# Side-chain swaps at an antibody interface with a glutaredoxin domain-containing protein

The target is a glutaredoxin domain-containing protein from Verrucomicrobiota.

Target sequence: MKLYLKTWCPWCVAAREWLDMRGFGYELIDVEADRADYDEMIQLSGQSKTPTLVTREGVVLPDFGPEELEIFVARHGLKP

Starting antibody Fv, numbered sequentially along each chain: VH: QVQLVQSGAEVKKPGASVKVSCKASGYTFTKHLINWMRQAPGQGLEWMGWILPLVDKATYADKFQGRVTFTLDTSISTAYMELSRLRSDDTAVYYCARVNSSRRDDLFVIDIWGQGTLVTVSS VL: DVVMTQSPLSLPVTLGQPASISCRSSQSLQDLDGNNPLHWYLQKPGQSPQLLIYLASNRFSGVPDRFSGSGSGTDFTLKISRVEAEDVGVYYCMQSLGGSITFGQGTKLEIK

The two are predicted to dock like this:
């Protein structure tokens, strides 16, 4: 999974904490470090808000909090 | 109505610690950042850091790193700020304040402030 | 890191006259989406700060329309078209870019 984020953003901090506490693996993509990664997130999700999660299968969860993440993980059968 | 109510004034000696409480009402406590600021007498505002109650994670301003701790009791919608090893120049009014947006944005618009808590540090 | 510089620091104004307060940042405040997270607060005597303007130019709910904000990047202005007695207090600009908050020094507005 790819997690698009801003490292200082509180909701991005919350997303990392949620995933880390549950043992999920993900690639961290700092959208402020490279404009191309910001543009890629927008292209994949249709919007510019962080955090945005993209699964290996290409399913997108845009602009989420922990509640949406919990539902998303359950709905798509994602495992640590 | 949205409200932040802080604990009462404190008088402390140098070297002591102080813990200020901030009780929230009228909104979903876990969905909004709480920021802490202070204002020394006759001086401007100074940011101390923030906490996100949902995951109990805090960021501290560099000046306060190692002396300040933000904690929570979510069962009573209350945030706490503890400042240790107090000095006379820590005499200030301490404020908690809420970030407005329930949206997941990073704009940090602070809309509601507590009434302030005067902490006086003197020998 | 980001230093906010207000001018003037003291602003005596005749009742009913306009007032203008400048705030400058040590670096551009424009974010990746083109927003400027620069906000204006009023602290009336003996009170907590209250939000006036957010994101450079948006008036907060209940704030009179004689208050307006403008600017982008590094240079921002708060204007009061006609100062009233209730406008007395200290005005602060605040930046929140990158999750780290800094305030200007404050501008004390008084009726002369």
């Amino acid at each position: 999974m790819k997690l698009y984020l801003k490292t200082w953003c509180p909701w991005c901090v919350a997303a990392r904490e949620w995933l880390d506490m549950r043992g999920f693996g993900y690639e961290l993509i700092d959208v402020e470090a490279d404009r191309a990664d910001y543009d890629e997130m927008i292209q994949l999700s249709g919007q510019s808000k962080t955090p945005t999660l993209v699964t290996r299968e290409g399913v997108v969860l845009p602009d989420f909090g922990p509640e949406e993440l919990e539902i998303f993980v359950a709905r798509h059968g994602l495992k640590p | 109505q949205v409200q932040l109510v802080q604990s009462g004034a404190e008088v402390k000696k140098p070297g002591a610690s102080v813990k200020v409480s901030c009780k929230a009402s009228g909104y979903t406590f876990t969905k909004h950042l709480i920021n802490w600021m202070r204002q020394a007498p006759g001086q401007g505002l100074e940011w101390m850091g923030w906490i996100l109650p949902l995951v109990d994670k805090a960021t501290y301003a560099d000046k306060f790193q190692g002396r300040v701790t933000f904690t929570l009791d979510t069962s009573i919608s209350t945030a706490y700020m503890e400042l240790s090893r107090l000095r006379s120049d820590d005499t200030a009014v301490y404020y908690c304040a809420r970030v407005n947006s329930s949206r997941r944005d990073d704009l940090f618009v602070i809309d509601i402030w507590g009434q302030g808590t005067l902490v006086t540090v003197s020998s | 890191d980001v230093v906010m510089t207000q001018s003037p620091l003291s602003l005596p104004v005749t009742l009913g006259q306009p007032a203008s307060i400048s705030c400058r940042s040590s670096q551009s405040l424009q974010d990746l989406d083109g927003n400027n997270p620069l906000h204006w607060y009023l602290q009336k005597p003996g009170q907590s700060p209250q939000l006036l303007i957010y994101l450079a130019s948006n008036r907060f709910s209940g704030v009179p329309d004689r208050f307006s904000g403008s600017g982008s990047g590094t240079d921002f202005t708060l204007k009061i078209s006609r100062v009233e007695a209730e406008d007395v207090g200290v005005y602060y600009c605040m930046q929140s870019l990158g999750g780290s908050i800094t305030f200007g020094q404050g501008t004390k507005l008084e009726i002369k």

All structures and outcomes here are computed rather than measured, so each effect on binding is a prediction.

## CDR-L1, CDR-H3 and CDR-H1

The first candidate has threonine in place of VL Leu32, which rests against target Val31, Glu32 and Tyr38, and arginine in place of VL Asp33, which hydrogen-bonds to target Tyr38 and Ser48. Following these swaps, predicted binding is weaker, and the starting design remains the incumbent. Threonine loses target Val31, while arginine keeps the Ser48 bond but merely leans on Tyr38. Either loss, or the charge reversal, could be responsible.

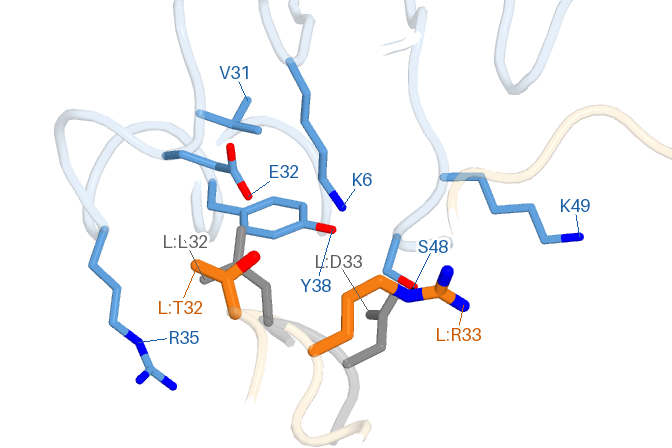
Threonine and arginine at VL 32 and 33 near target Glu32, Tyr38 and Ser48, with old side chains gray, new ones orange and target residues blue. These views use one predicted model apiece and draw its polar contacts as dashes; some don't hold up in repeat predictions, and the text doesn't count them.

Asparagine in place of VH Arg104 is paired with glutamate in place of VH Asp106. The arginine contacts target Trp11 and Asp63 through Gly65 and forms a salt bridge with Glu68; the aspartate bridges to target Lys6 and touches Trp8. This variant is predicted to bind about equally well. Asparagine hydrogen-bonds to target Asp63, and glutamate finds no stable partner. A new salt bridge from VH Lys31 to target Glu67 may offset the losses.

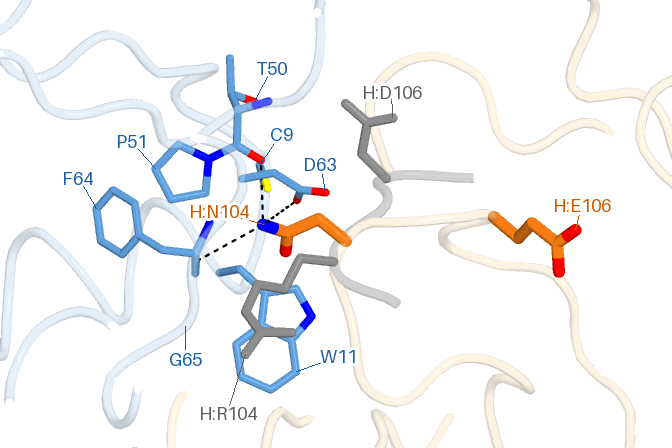
Asparagine at VH 104 and glutamate at VH 106, with target Trp11 and Asp63.

Next comes phenylalanine in place of VH Leu33, which touches target Pro10, with serine in place of VL Leu32, the neighbor of target Val31, Glu32 and Tyr38. The modeled complex suggests much looser binding. Phenylalanine reaches target Pro10 and Trp11, but VH Trp50 and VH Leu52 lose their hold there, and serine offers only a hydrogen bond to target Glu32. Crowding at one site may compound lost packing at the other.

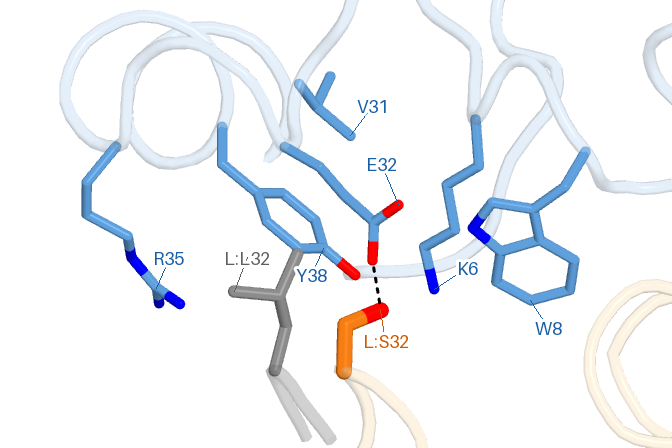
Serine in place of VL Leu32, near target Val31, Glu32 and Tyr38.

Another candidate puts tyrosine in place of VH Arg104, the salt-bridge partner of target Glu68, and isoleucine in place of VL Leu32, beside target Val31, Glu32 and Tyr38. So edited, the binder is expected to bind more strongly, and it becomes the incumbent. Tyrosine lies against target Trp11, Phe64 and Gly65 and hydrogen-bonds to Glu68, while isoleucine retains target Glu32 and Tyr38. Salt bridges also form from VH Lys31 to target Glu67 and from VL Asp33 to target Lys6. A ring with a polar tip plausibly suits this aromatic and acidic patch, though neither swap can be credited alone.

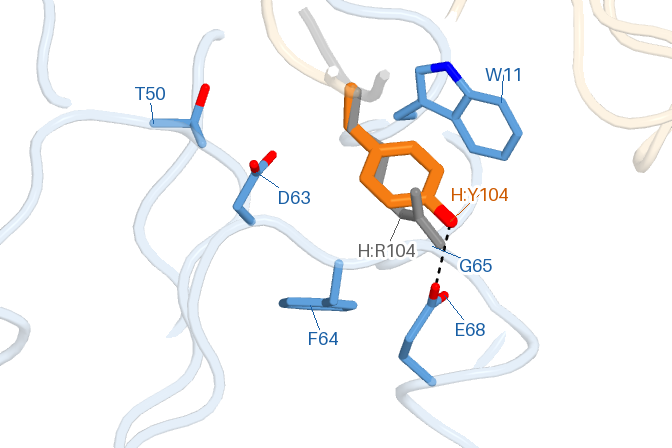
Tyrosine in place of VH Arg104, near target Trp11, Phe64 and Glu68.

Histidine in place of VH Tyr104 alters the ring that spans target Trp11 and Glu68. The computed verdict is essentially unchanged binding, so tyrosine stays. Histidine touches target Phe64 and hydrogen-bonds to the side chain and backbone of Asp63, which may compensate for the contacts it gives up.

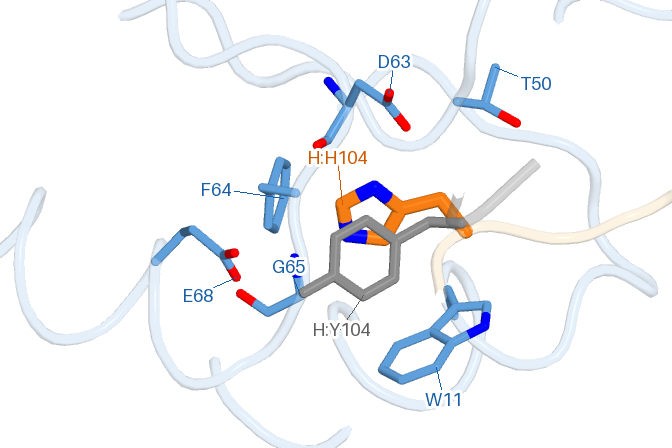
Histidine in place of VH Tyr104, near target Asp63 and Phe64.

Phenylalanine in place of VH Leu33, against target Pro10, now appears alone. In the model, this variant behaves as a weaker binder. The ring still meets Pro10 but adds no partner, and VH Phe108 loses target Trp8. The extra bulk probably disturbs neighboring packing.

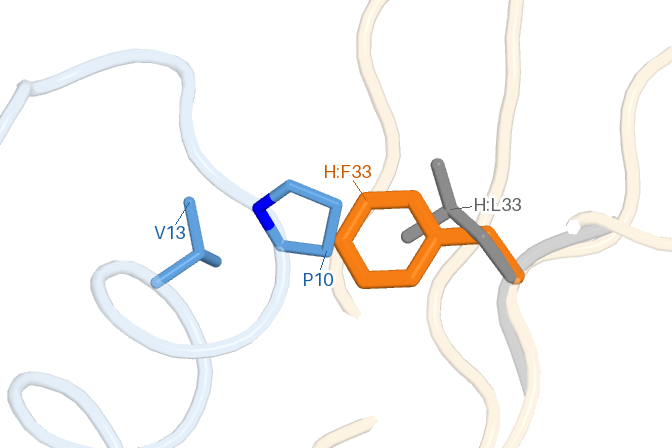
Phenylalanine in place of VH Leu33 near target Pro10 and Val13, with the old binder superposed on the new pose.

## CDR-L3 and CDR-H3 around target Trp8 and Trp11

Phenylalanine in place of VL Gly98 adds a side chain where the binder only grazes target Trp8. Following this swap, predicted binding is weaker, although the ring contacts target Trp8 and Glu32. The contacts do not explain the decline; the loop may need glycine's flexibility.

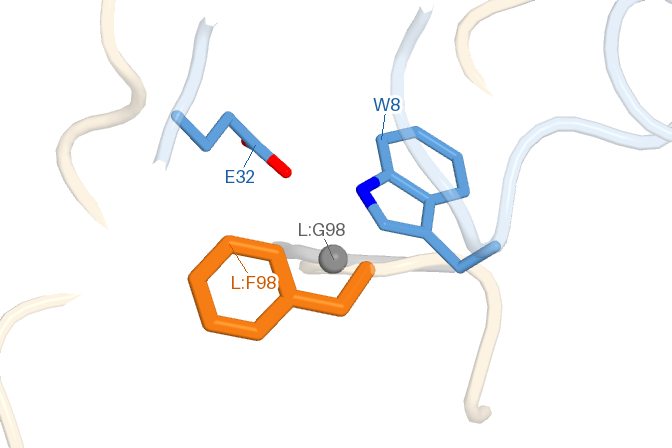
Phenylalanine in place of VL Gly98, near target Trp8 and Glu32.

Isoleucine in place of VH Tyr104, which covers target Trp11, Phe64, Gly65 and Glu68, accompanies threonine in place of VL Asp33, which bonds to target Lys6 and Tyr38. This variant is predicted to bind far worse. Isoleucine only brushes target Cys9 and Trp11, and threonine touches target Tyr38 without either polar bond. Weakening two regions together may explain the size of the loss.

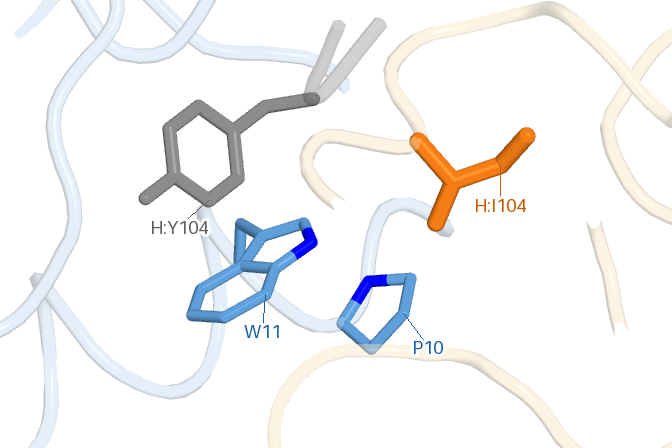
Isoleucine in place of VH Tyr104 near target Pro10 and Trp11, with the old binder superposed on the new pose.

Glycine in place of VH Tyr104 removes the same ring, alongside leucine in place of VH Phe108, which contacts target Trp8. The modeled complex suggests little change in binding, and the incumbent stands. Leucine keeps Trp8, while glycine scarcely reaches the target. Neighbors appear to compensate, as VH Arg103 meets target Phe64 and VH Asp105 meets target Lys6 and Cys9.

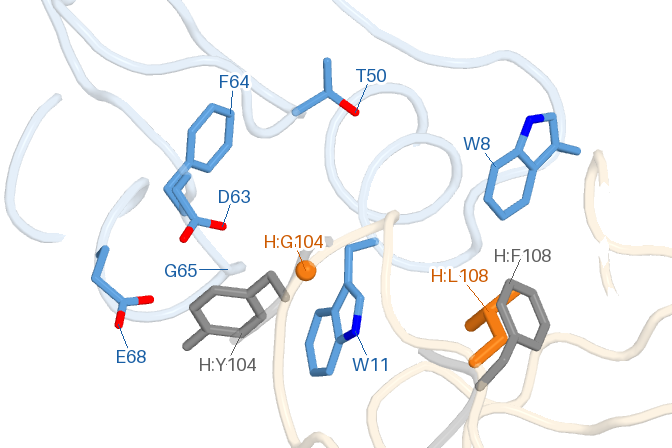
Glycine at VH 104 and leucine at VH 108, with target Trp8, Trp11 and Phe64.

Tyrosine in place of VL Gly98 and tryptophan in place of VL Gly99 enlarge two residues that skim target Trp8. With these swaps, the binder is expected to bind far less strongly. Both rings contact Trp8, and the tryptophan also reaches target Pro10 and Trp11, but VH Phe108 loses target Trp8. The rings may strain their loop or compete with CDR-H3 for space.

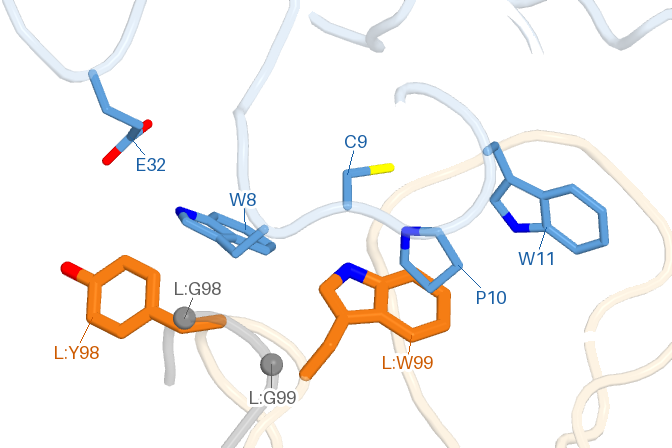
Tyrosine and tryptophan at VL 98 and 99, near target Trp8, Pro10 and Trp11.

Serine in place of VH Arg103 shortens a residue in marginal contact with target Asp63. The computed verdict is improved binding, making this candidate the incumbent. Serine hydrogen-bonds to Asp63 and sits against target Lys49. The backbone of VH Tyr104 also bonds to target Asp63, and VH Asp106 gains a salt bridge to target Lys49. Arginine lies near that lysine in the starting model, so removing its charge and bulk probably lets the loop settle closer.

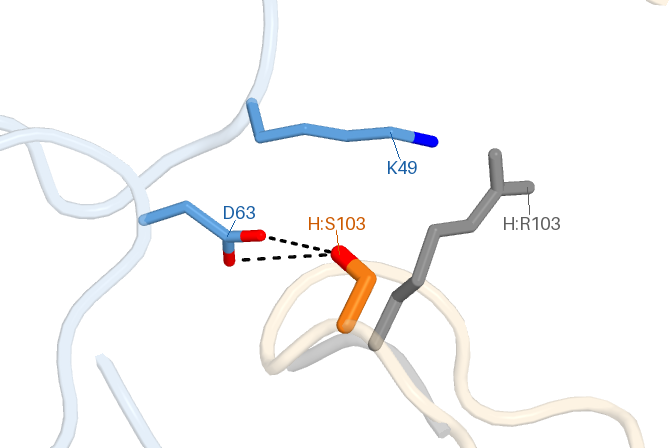
Serine in place of VH Arg103, near target Lys49 and Asp63.

## CDR-H2 and the target helix at Pro10

Valine in place of VH Leu54, which touches target Pro66, comes with leucine in place of VH Tyr104, which engages target Trp11, Asp63 through Gly65, and Glu68. In the model, this variant behaves as a poorer binder. Valine keeps Pro66 and adds Trp11, but leucine makes no lasting contact, and VH Ser103 loses its bond to target Asp63. A loosened CDR-H3 is a plausible cause, although the swaps are not separated.

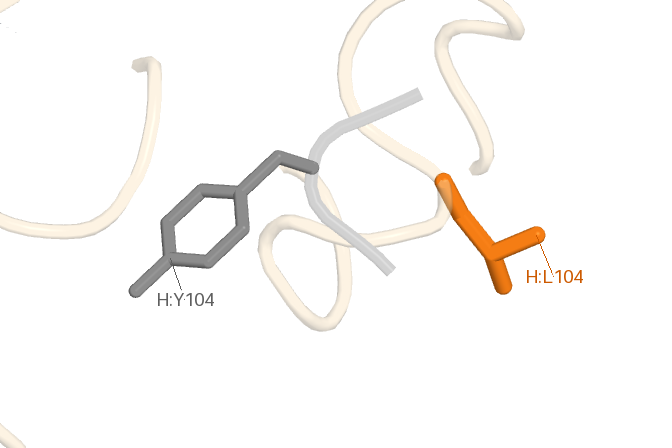
Leucine in place of VH Tyr104, with the old binder superposed on the new pose and no target residue near enough to draw.

Asparagine in place of VH Lys31, the salt-bridge partner of target Glu67, joins tyrosine in place of VH Leu52, which rests on target Pro10 and Trp11. Following these swaps, predicted binding is much weaker. Tyrosine adds target Ala14, but asparagine only grazes Trp11, and VH residues 103 and 104 lose their bonds to target Asp63. Lost charge pairing and added bulk may both contribute.

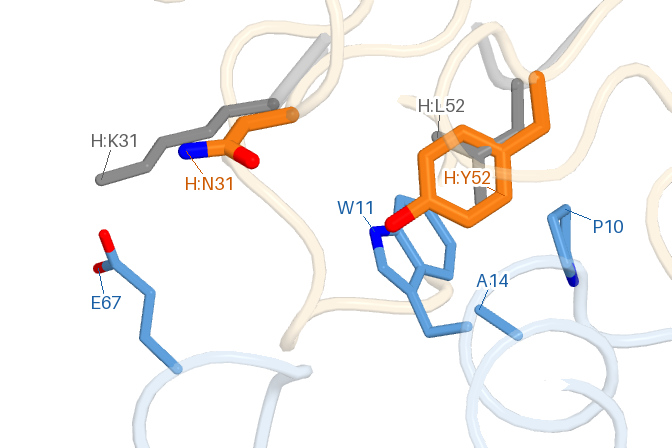
Asparagine at VH 31 and tyrosine at VH 52, with target Trp11, Ala14 and Glu67.

Isoleucine in place of VH Val55, which touches target Ala14, is combined with glutamate in place of VL Asp31, which has no consistent partner. This variant is predicted to bind better, and both swaps pass into the incumbent. Isoleucine covers target Val13 as well as Ala14, whereas glutamate approaches the like charge of target Glu32. Added hydrophobic contact may outweigh that repulsion, but neither effect is isolated.

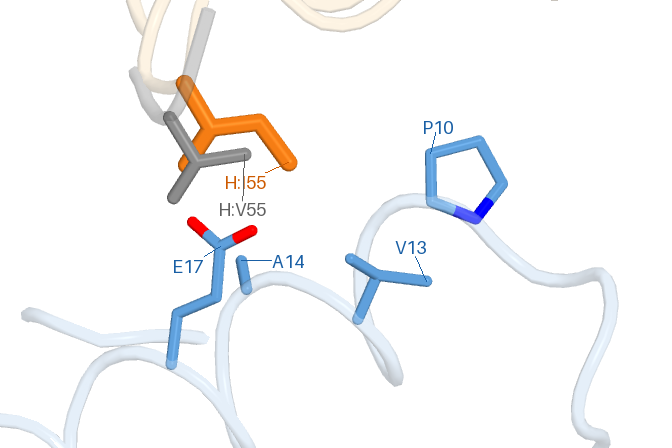
Isoleucine in place of VH Val55, near target Val13 and Ala14.

## The middle of CDR-H3 and the CDR-L1 contact

Phenylalanine in place of VH Tyr104 removes the hydroxyl that bonds to target Glu68, while serine in place of VH Leu107 changes a contact with target Pro10. The modeled complex suggests looser binding. Phenylalanine preserves the ring packing without that bond, and serine has no stable contact. Since VH 104 tolerates some earlier replacements, the missing leucine may matter as much as the hydroxyl.

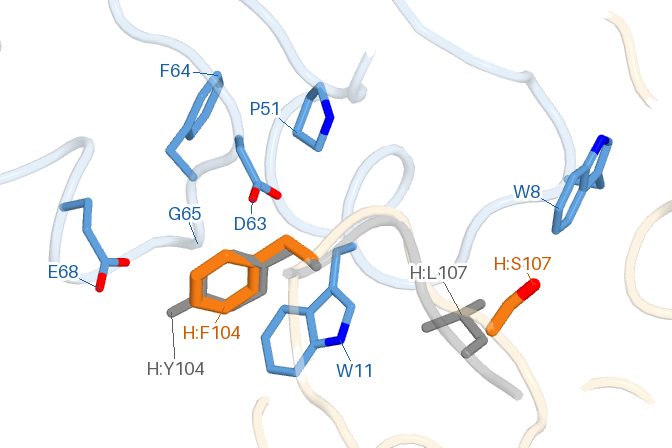
Phenylalanine at VH 104 and serine at VH 107, with target Trp8, Trp11 and Glu68.

Leucine in place of VH Asp106, which pairs with target Lys49, accompanies phenylalanine in place of VH Leu107, against target Pro10. So edited, the binder is expected to bind less strongly. Phenylalanine contacts target Trp8 and Pro10, but the new leucine finds no partner, and VL Asp33 loses its bond to target Tyr38. The added packing apparently fails to repay the polar losses.

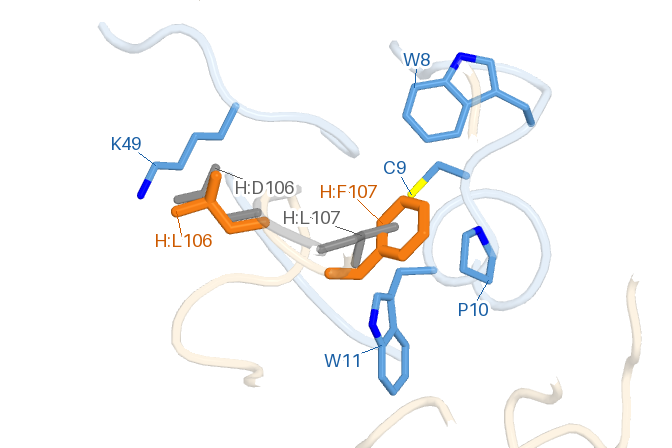
Leucine at VH 106 and phenylalanine at VH 107, with target Trp8, Pro10 and Lys49.

Glutamine in place of VL Ile32 changes a residue lying against target Glu32, Arg35 and Tyr38. The computed verdict is roughly unchanged binding, so isoleucine stays. Glutamine retains Arg35 and Tyr38, while VL Asp33 shifts its hydrogen bond from target Tyr38 to Ser48. A sufficiently long polar side chain seems able to supply similar packing.

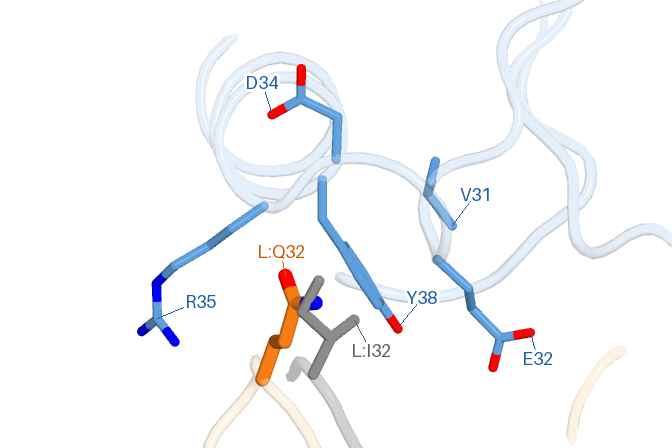
Glutamine in place of VL Ile32, near target Arg35 and Tyr38.

## The interface as a whole

The best design carries VH Ile55, VH Ser103, VH Tyr104, VL Glu31 and VL Ile32. It is predicted to bind far better than the start, with a confidently modeled interface.

Final sequence: VH: QVQLVQSGAEVKKPGASVKVSCKASGYTFTKHLINWMRQAPGQGLEWMGWILPLIDKATYADKFQGRVTFTLDTSISTAYMELSRLRSDDTAVYYCARVNSSSYDDLFVIDIWGQGTLVTVSS VL: DVVMTQSPLSLPVTLGQPASISCRSSQSLQEIDGNNPLHWYLQKPGQSPQLLIYLASNRFSGVPDRFSGSGSGTDFTLKISRVEAEDVGVYYCMQSLGGSITFGQGTKLEIK

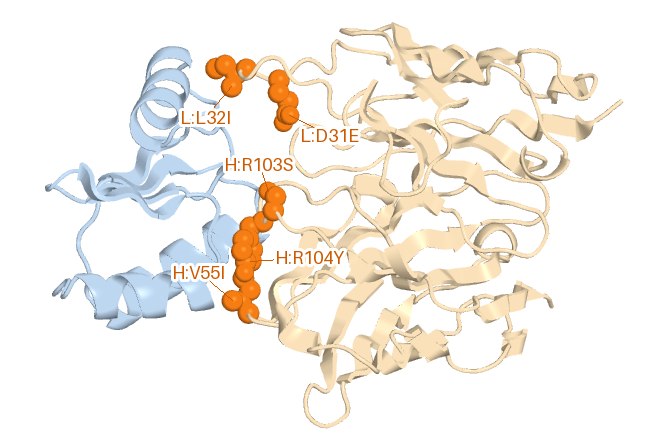
The final complex, with the target pale blue, the binder pale orange and side chains that differ from the start as orange spheres.

The predictions favor aliphatic side chains at VH 33, 52, 54, 55 and 107, together with VH Trp50, over target Pro10, Trp11, Val13 and Ala14. Around them they favor complementary charges: lysines at VH 31 and 57 for target Glu67 and Glu17, and aspartates at VH 105 and 106 for target Lys6 and Lys49. Target Tyr38 is served by VL Asp33 and by isoleucine or glutamine at VL 32.

The clearest single preference is for small, polar serine over arginine at VH 103. Tyrosine suits VH 104, although histidine, and glycine in one pairing, do about as well. The predictions disfavor phenylalanine at VH 33 and aromatic rings on the CDR-L3 glycines, even where these add contacts. On the less certain evidence of paired swaps, they also discourage branched aliphatic residues at VH 104, short polar residues at VL 32, and giving up the charges of VH Lys31, VH Asp106 or VL Asp33.